Designing an antibody against an L-PSP family protein

The target, an endoribonuclease L-PSP/chorismate mutase-like protein from leotiomyceta: MSSFKLINPPSVHDAWPTYSHVQTTPISPTCTLVTIAGQVGVDAKTKDIPSSHTEQVKLALENLRECLKSVGATPKNLIKLNHYVVNLDPSDTSMSEILLDFMAGHRPPGTLVGVAALAHPKLLYEVEAMAIVQEESTL

The starting antibody Fv: VH: QVQLVESGGGVVQPGRSLRLSCASSGFTLSNYSFHWVRQPPGKGLEWVAFIRLVKNKKYYSDSVKGRFTISRDNSKNTVYLQMNSLRAEDTALYYCARGFNNPYLDRVMEYWGQGTLVTVSS VL: EIVLTQSPSSLSASVQDRVTITCRASQVIYSSLAWFQQKPGKAPKLLIYADDTLQSGVPSRFRGSGSGTDFTLTISSLQPEDFATYYCQQSTPDSSTFGGGTKVDIK

Co-folded model of the target and the binder:
């Protein structure tokens, strides 16, 4: 297990002592599994939580992007997303539009569920993710 | 049963030092962040210091910075306030307060002790 | 440094009155405004946190509202046990401040 790495990107809000934002786990000589703790719409510096669901989704995805960046990854490396939404409205398409833009054509498997609450009463959206980083052979 | 009990207050002369203790029970101290808040007699509340759970970061109001030090000893379930170079304006009832065990709410003063009185006079 | 200005500094009210207390911040507050109740000789008690979230065990007649720089504590029907001093409080990542307090007295 000494080959595992735990990373807390300085551009993302502080993690709690019980977890880290990012773990890398080598699974082969050319392939690394990346697991990412749930990201929420919290500003890393001010701790502001936007009141709008849409703005929280955008900010959570930016925090996810920073986690991916810390290990040399992009959204194209994502292999699984789990979305947790407070007061989920199945007819609301705004999250899908934002996610499509963030993914830039990549379509990994995802789960979307409604939840009763998240860790802060103003949080409306959380996304956790997994990614694979593979050594590039074509460049 | 959650308890916070402050002690170590008393009457001291200006320029002297005093160490306050906040003994905790009914919870694991190492899982929480803590504040010291003071209230001069007949006056309002004034935040003094905060020790955060994450990386044990410590923060102080401008009025005490450089003179007071917050610390904790998890093995004794106790938070401390070391008060040096005391002044008459430091006279107050000193409260210990505990934050939520939650990374987004650890600055919210959920639970308070009953306070210990510090009087600085010649 | 963020200064919190409470108004009024004191007020007199009767049981069942609707009471409104304001807290104005010198800078924008980001989801961190809290309200406390303090009775003479007692420690403060948390009423509201995160601007408008009611603490567990606090009666629903207490309500927090506002955002940005302007915040309000409302007591919809004042009860005998509500005569106390009320404080607002804010937190930044590296500091915290309290308002000057609002004393609510029996009329």
């Amino acid at each position: 297990m000494s080959s595992f790495k735990l990373i807390n990107p300085p551009s993302v809000h502080d993690a709690w002592p019980t977890y880290s934002h990012v773990q890398t786990t080598p699974i082969s000589p050319t392939c690394t599994l990346v697991t990412i703790a749930g990201q929420v719409g919290v500003d890393a510096k001010t701790k502001d939580i936007p009141s709008s669901h849409t703005e929280q989704v955008k900010l959570a995805l930016e925090n996810l992007r920073e986690c991916l960046k810390s290990v040399g990854a992009t959204p194209k490396n994502l292999i699984k997303l789990n979305h947790y939404v407070v007061n989920l409205d199945p007819s609301d398409t705004s999250m899908s539009e934002i996610l499509l833009d963030f993914m830039a054509g990549h379509r990994p498997p995802g789960t979307l569920v409604g939840v009763a609450a998240l860790a802060h009463p103003k949080l409306l959206y959380e996304v956790e993710a997994m990614a694979i980083v593979q050594e590039e052979s074509t460049l | 049963q959650v308890q916070l009990v402050e002690s170590g207050g008393g009457v001291v002369q200006p320029g002297r030092s005093l160490r306050l203790s906040c003994a905790s029970s009914g919870f694991t101290l190492s899982n929480y962040s803590f504040h010291w808040v003071r209230q001069p007699p007949g006056k309002g509340l004034e935040w003094v210091a905060f020790i955060r759970l994450v990386k044990n970061k410590k923060y102080y109001s401008d009025s005490v910075k450089g003179r007071f030090t917050i610390s904790r000893d998890n093995s004794k379930n106790t938070v401390y306030l070391q008060m040096n170079s005391l002044r008459a304006e430091d006279t107050a009832l000193y409260y210990c307060a505990r934050g939520f065990n939650n990374p987004y709410l650890d600055r919210v003063m959920e639970y308070w002790g009953q306070g210990t009185l510090v009087t600085v006079s010649s | 440094e963020i200064v919190l200005t409470q108004s009024p500094s004191s007020l007199s009210a009767s049981v069942q009155d609707r009471v409104t207390i304001t807290c104005r911040a010198s800078q924008v507050i980001y989801s961190s405004l809290a309200w406390f109740q303090q009775k003479p000789g007692k420690a403060p008690k948390l009423l509201i946190y995160a601007d408008d979230t009611l603490q567990s065990g606090v009666p629903s007649r207490f309500r927090g509202s506002g955002s940005g720089t302007d915040f309000t504590l409302t007591i919809s029907s004042l009860q005998p046990e509500d005569f106390a001093t009320y404080y607002c409080q804010q937190s930044t990542p590296d500091s915290s401040t309290f308002g000057g307090g609002t004393k609510v007295d029996i009329k």

Antibody residues carry VH or VL, and all others are the target's. Numbering is sequential along each chain. The site is made of loops: H13 to Y19, V40 to I49, and A119 to L123. At the start, CDR-H2 meets D14, W16 and P17, CDR-H3 reaches from W16 to the loop around H120, and VL touches T46, D48, P121 and K122.

Every structure and outcome here is a computed prediction, not a laboratory measurement. Each trial is compared with the working design, the best so far.

1. Q: What does VH K57L + VH L105F do?

A: Predicted affinity falls sharply, and no reliable pose emerges. VH K57 in CDR-H2 forms a salt bridge with D14, which leucine cannot make. VH L105 in CDR-H3 rests on H120 and P121, where phenylalanine may be too bulky. This trial cannot separate the two mutations, and neither is kept.

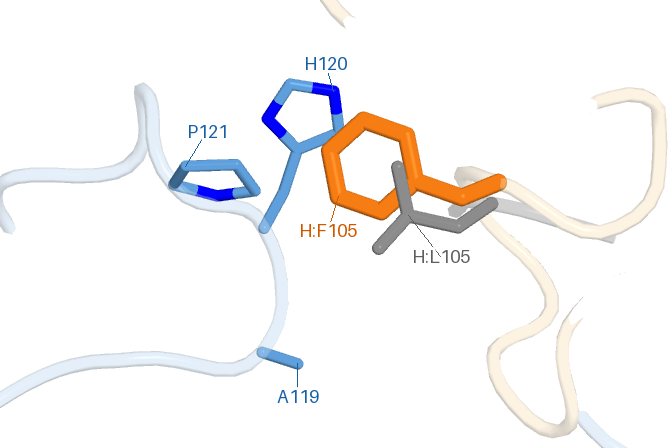
VH L105F, laid onto the earlier design's pose near A119, H120 and P121, with the old side chain gray, the new one orange and target residues blue. In every panel, a dashed line is a polar contact in that particular model; some don't hold up in repeat predictions, and the text doesn't count them.

2. Q: How does VH K57D fare?

A: Predicted affinity is about unchanged, so the lysine stays. The aspartate gives up the salt bridge with D14 and finds no lasting contact. That bridge appears dispensable, which casts suspicion on VH L105F in trial 1 without isolating it.

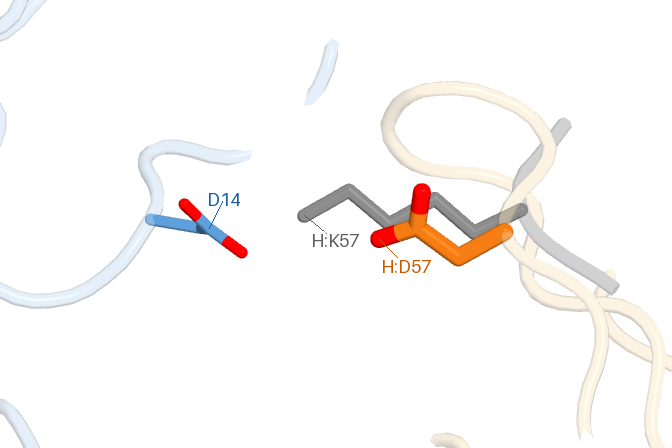
VH K57D beside D14.

3. Q: What follows from VH R52S + VL P93Y?

A: The pair gives a predicted gain and enters the working design. VH R52 in CDR-H2 bridges to D14 but also lies near the positive K47, and serine makes no steady contact. In CDR-L3, VL P93 only grazes K45, T46 and K47, whereas tyrosine packs against T46.

Elsewhere, VH K55 picks up a salt bridge with D14, and backbone hydrogen bonds link VH P103 to K47 and VL S31 to H120. VH Y104 stops packing on H13, and VL D51 loses its packing and salt bridge with K122. Less repulsion or better packing could explain the gain, so neither mutation gets sole credit.

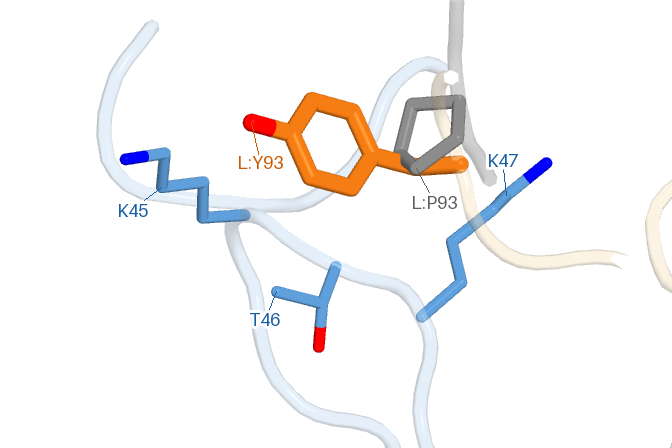
VL P93Y beside K45, T46 and K47.

4. Q: What is the effect of VH D106G?

A: It brings a large predicted loss and is dropped. VH D106 in CDR-H3 lies against W16, and the glycine variant has no dependable pose. Removing the side chain probably costs that packing and may also loosen the loop.

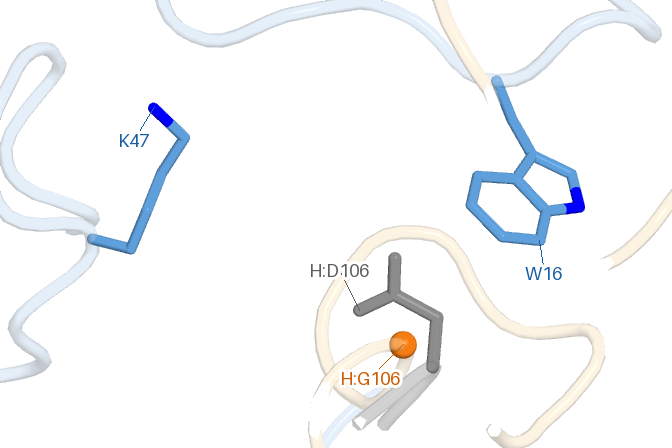
VH D106G with W16 and K47.

5. Q: How does VH Y104V compare?

A: It comes out far behind in the prediction, so tyrosine remains. This CDR-H3 ring packs among V40, V42, A119, H120 and L123, while valine leaves the complex without a settled pose. Valine is hydrophobic but probably too short to span this largely nonpolar patch.

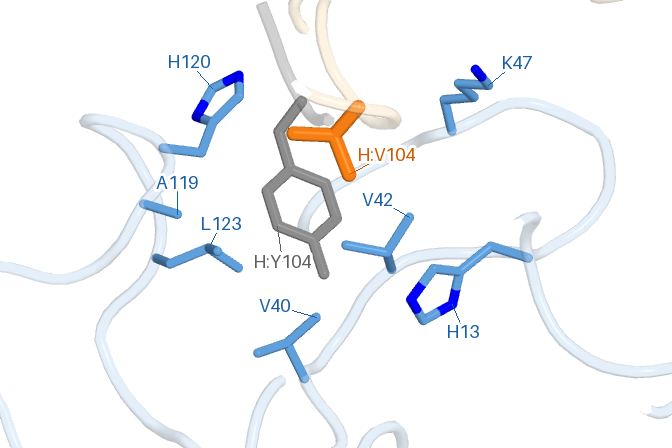
VH Y104V among H13, V40, V42, K47, A119, H120 and L123.

6. Q: What happens with VL Y30K?

A: Predicted affinity holds roughly level, and the mutation is not adopted. Both side chains at this CDR-L1 position pack against D48, and lysine adds a salt bridge. VL D51 regains contact with K122, but VL S31 loses its hydrogen bond to H120. These changes may cancel, or the bridge may add little because water competes for both charges.

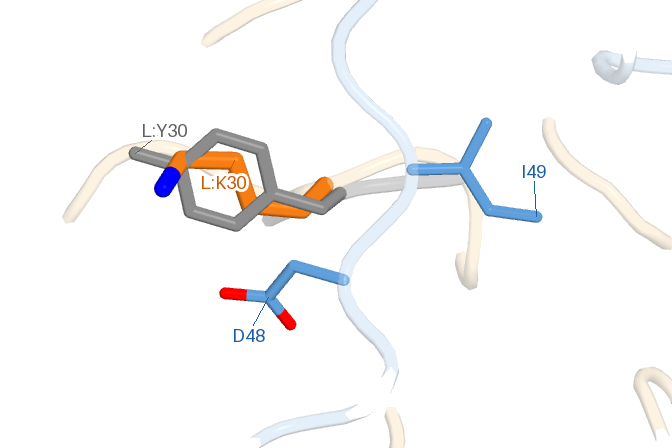
VL Y30K near D48 and I49.

7. Q: What does VL A50D do?

A: Predicted affinity is much lower, and alanine is retained. VL A50 in CDR-L2 sits against P121, and with aspartate the pose becomes uncertain. A likely reason is that a methyl group suits the nonpolar proline ring, whereas a carboxylate there would shed water without gaining a partner.

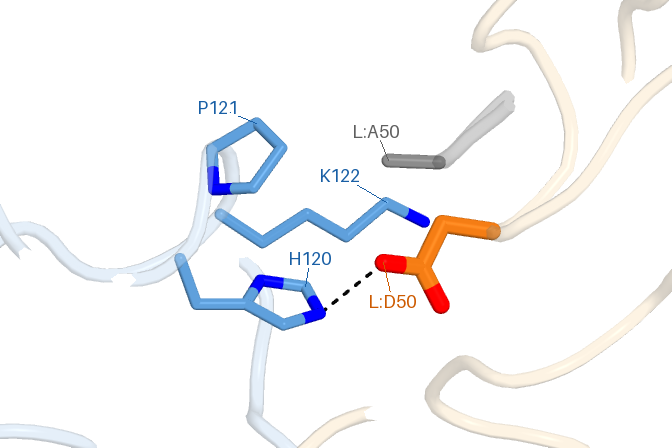
VL A50D near H120, P121 and K122.

8. Q: Where does VH V54Q leave the design?

A: The predicted loss is large, and valine stays. VH V54 in CDR-H2 packs against D14, W16 and P17, but glutamine holds no stable contact. VH L53 and VH D106 also come off W16, and the bridge from VH K55 to D14 breaks. A compact nonpolar side chain seems to help seat its neighbors too.

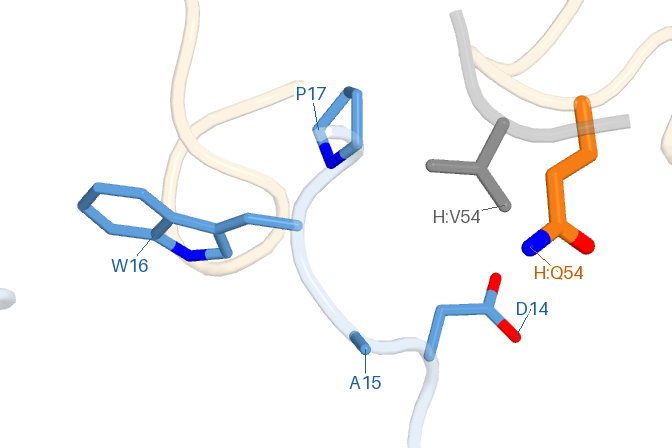
VH V54Q beside D14, A15, W16 and P17.

9. Q: How does VH F100M turn out?

A: Predicted affinity rises, and methionine joins the working design. Old and new side chains at this CDR-H3 position both merely brush W16, and the only addition is VH K55 packing against D14. The contacts do not really explain the gain.

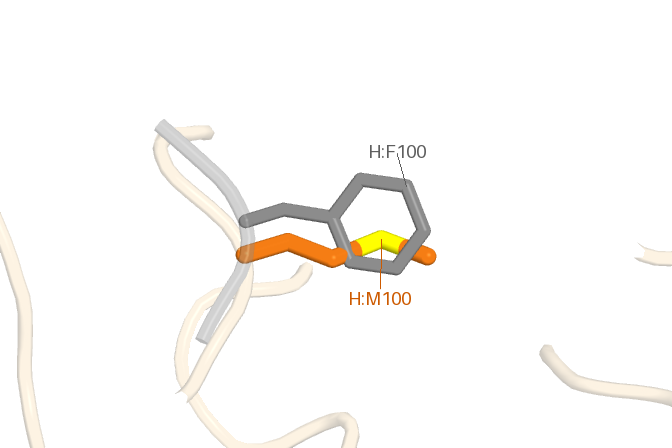
VH F100M, with no target residue close enough to be drawn.

10. Q: What comes of VH N101G?

A: Predicted affinity falls, so asparagine is kept. VH N101 in CDR-H3 hydrogen-bonds to W16, while glycine makes no lasting contact. VH L53 and VH D106 leave W16, and VL S31 loses its bond to H120. In exchange, VH N102 packs against W16, VH Y104 hydrogen-bonds to H13, and VH D106 bridges to K47. These apparently do not make up for the original hold on the tryptophan.

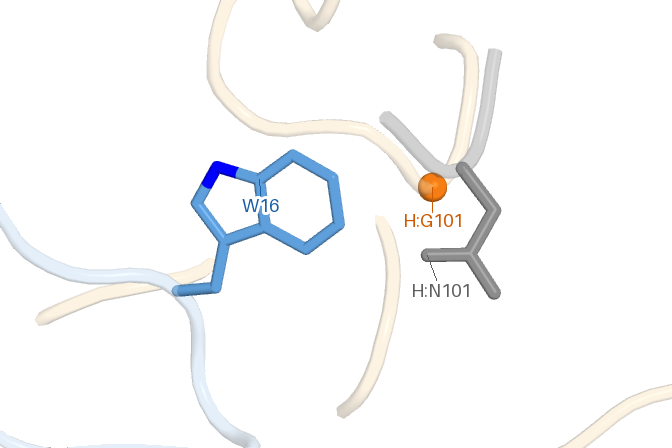
VH N101G beside W16.

11. Q: What is the result of VH V54K?

A: It comes out behind in the prediction and is set aside. Lysine abandons valine's packing on D14, W16 and P17 and only skims N8. VH K55 loses D14, and VH P103 loses its backbone bond to K47, which now pairs with VH D106 but has the positive VH R107 nearby. As with glutamine, a long polar side chain seems a poor fit here, even with a charge that complements D14.

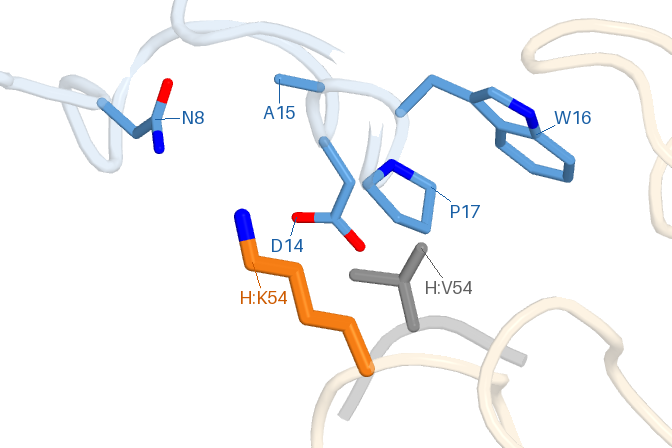
VH V54K with N8, D14, A15, W16 and P17.

12. Q: How does VL D51I fare?

A: Predicted affinity is lower, and aspartate remains. Both residues at this CDR-L2 position pack against K122, so the visible differences lie elsewhere. The backbone bonds from VH P103 to K47 and VL S31 to H120 vanish, as does the packing of VH K55 on D14. K47 gains VH D106 as a partner but also nears VH R107. An acid may suit the neighborhood of K122 better, though the cause is unclear.

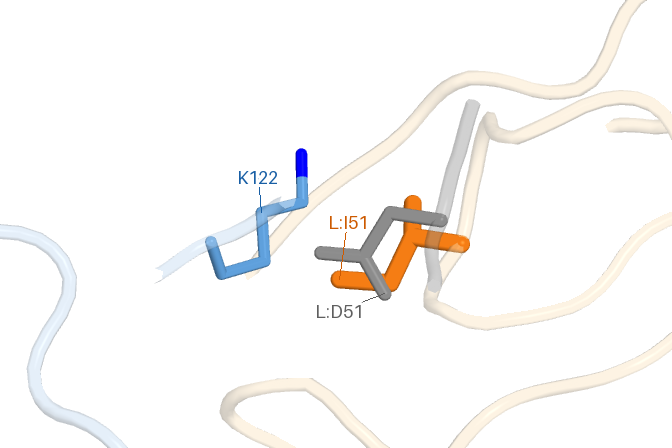
VL D51I beside K122.

13. Q: What does VH N102I + VH L105N do?

A: Predicted affinity drops steeply, no trustworthy pose remains, and both CDR-H3 mutations are discarded. VH N102 hydrogen-bonds to the backbone of A119, which an isoleucine side chain cannot do. Asparagine in place of VH L105 puts a polar group where leucine covers H120 and P121. Either could be responsible.

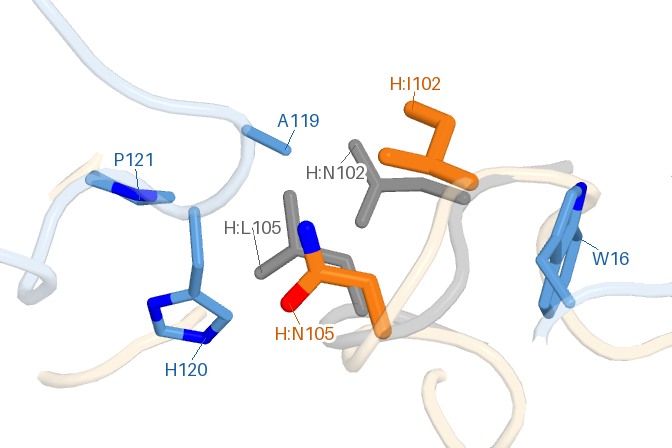
VH N102I + VH L105N with W16, A119, H120 and P121.

14. Q: What is the effect of VH L53V?

A: It comes out ahead in the prediction and is carried forward. Valine keeps leucine's packing on W16 and P17 from CDR-H2, while VH V54 stops packing on P17 and VH K55 on D14. The smaller side chain may fit more comfortably, but the contacts alone do not account for the gain.

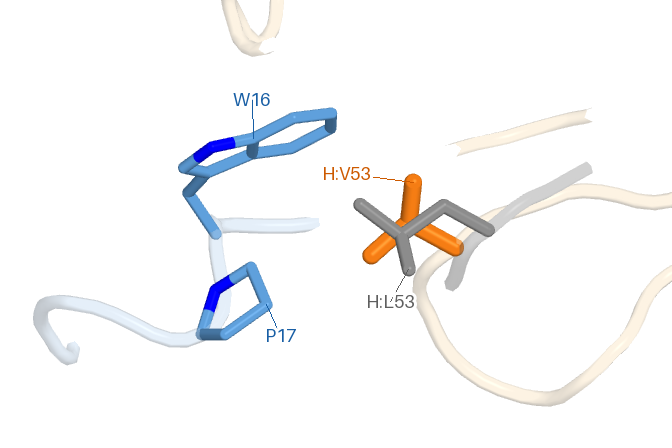
VH L53V beside W16 and P17.

The best design overall carries VH R52S + VH L53V + VH F100M + VL P93Y. Its predicted affinity is far higher than the starting antibody's, and its interface is modelled with confidence.

The final sequence: VH: QVQLVESGGGVVQPGRSLRLSCASSGFTLSNYSFHWVRQPPGKGLEWVAFISVVKNKKYYSDSVKGRFTISRDNSKNTVYLQMNSLRAEDTALYYCARGMNNPYLDRVMEYWGQGTLVTVSS VL: EIVLTQSPSSLSASVQDRVTITCRASQVIYSSLAWFQQKPGKAPKLLIYADDTLQSGVPSRFRGSGSGTDFTLTISSLQPEDFATYYCQQSTYDSSTFGGGTKVDIK

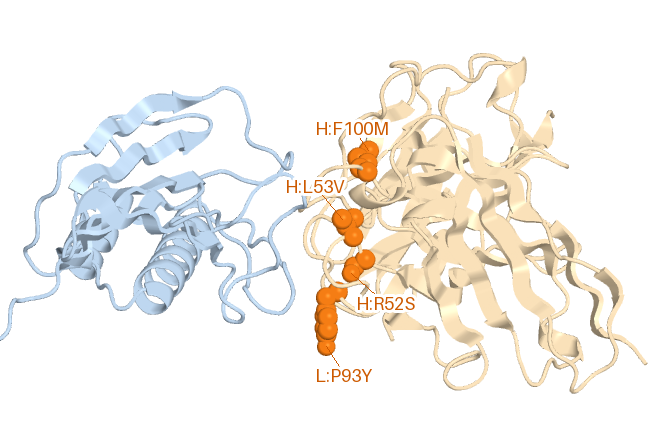
The final complex, with the target pale blue, the antibody pale orange and side chains that differ from the start as orange spheres.

What does this target want from a binder? Around W16 and P17, the predictions favor compact nonpolar side chains at VH 53 and VH 54, the hydrogen-bonding VH N101, and packing from VH D106. Across V40, V42 and the A119 to L123 loop, they favor the large ring of VH Y104, with small, nonpolar VL A50 against P121. VH N102 and VH L105 look worth keeping, although neither is tested alone. Methionine is favored at VH 100, as is VH S52 together with VL Y93.

Salt bridges appear less decisive, since losing the one at VH 57 or adding one at VL 30 makes little predicted difference. The predictions argue against long polar residues at VH 54, an acid at VL 50, isoleucine in place of VL D51, and trimming the side chains at VH 101, VH 104 or VH 106.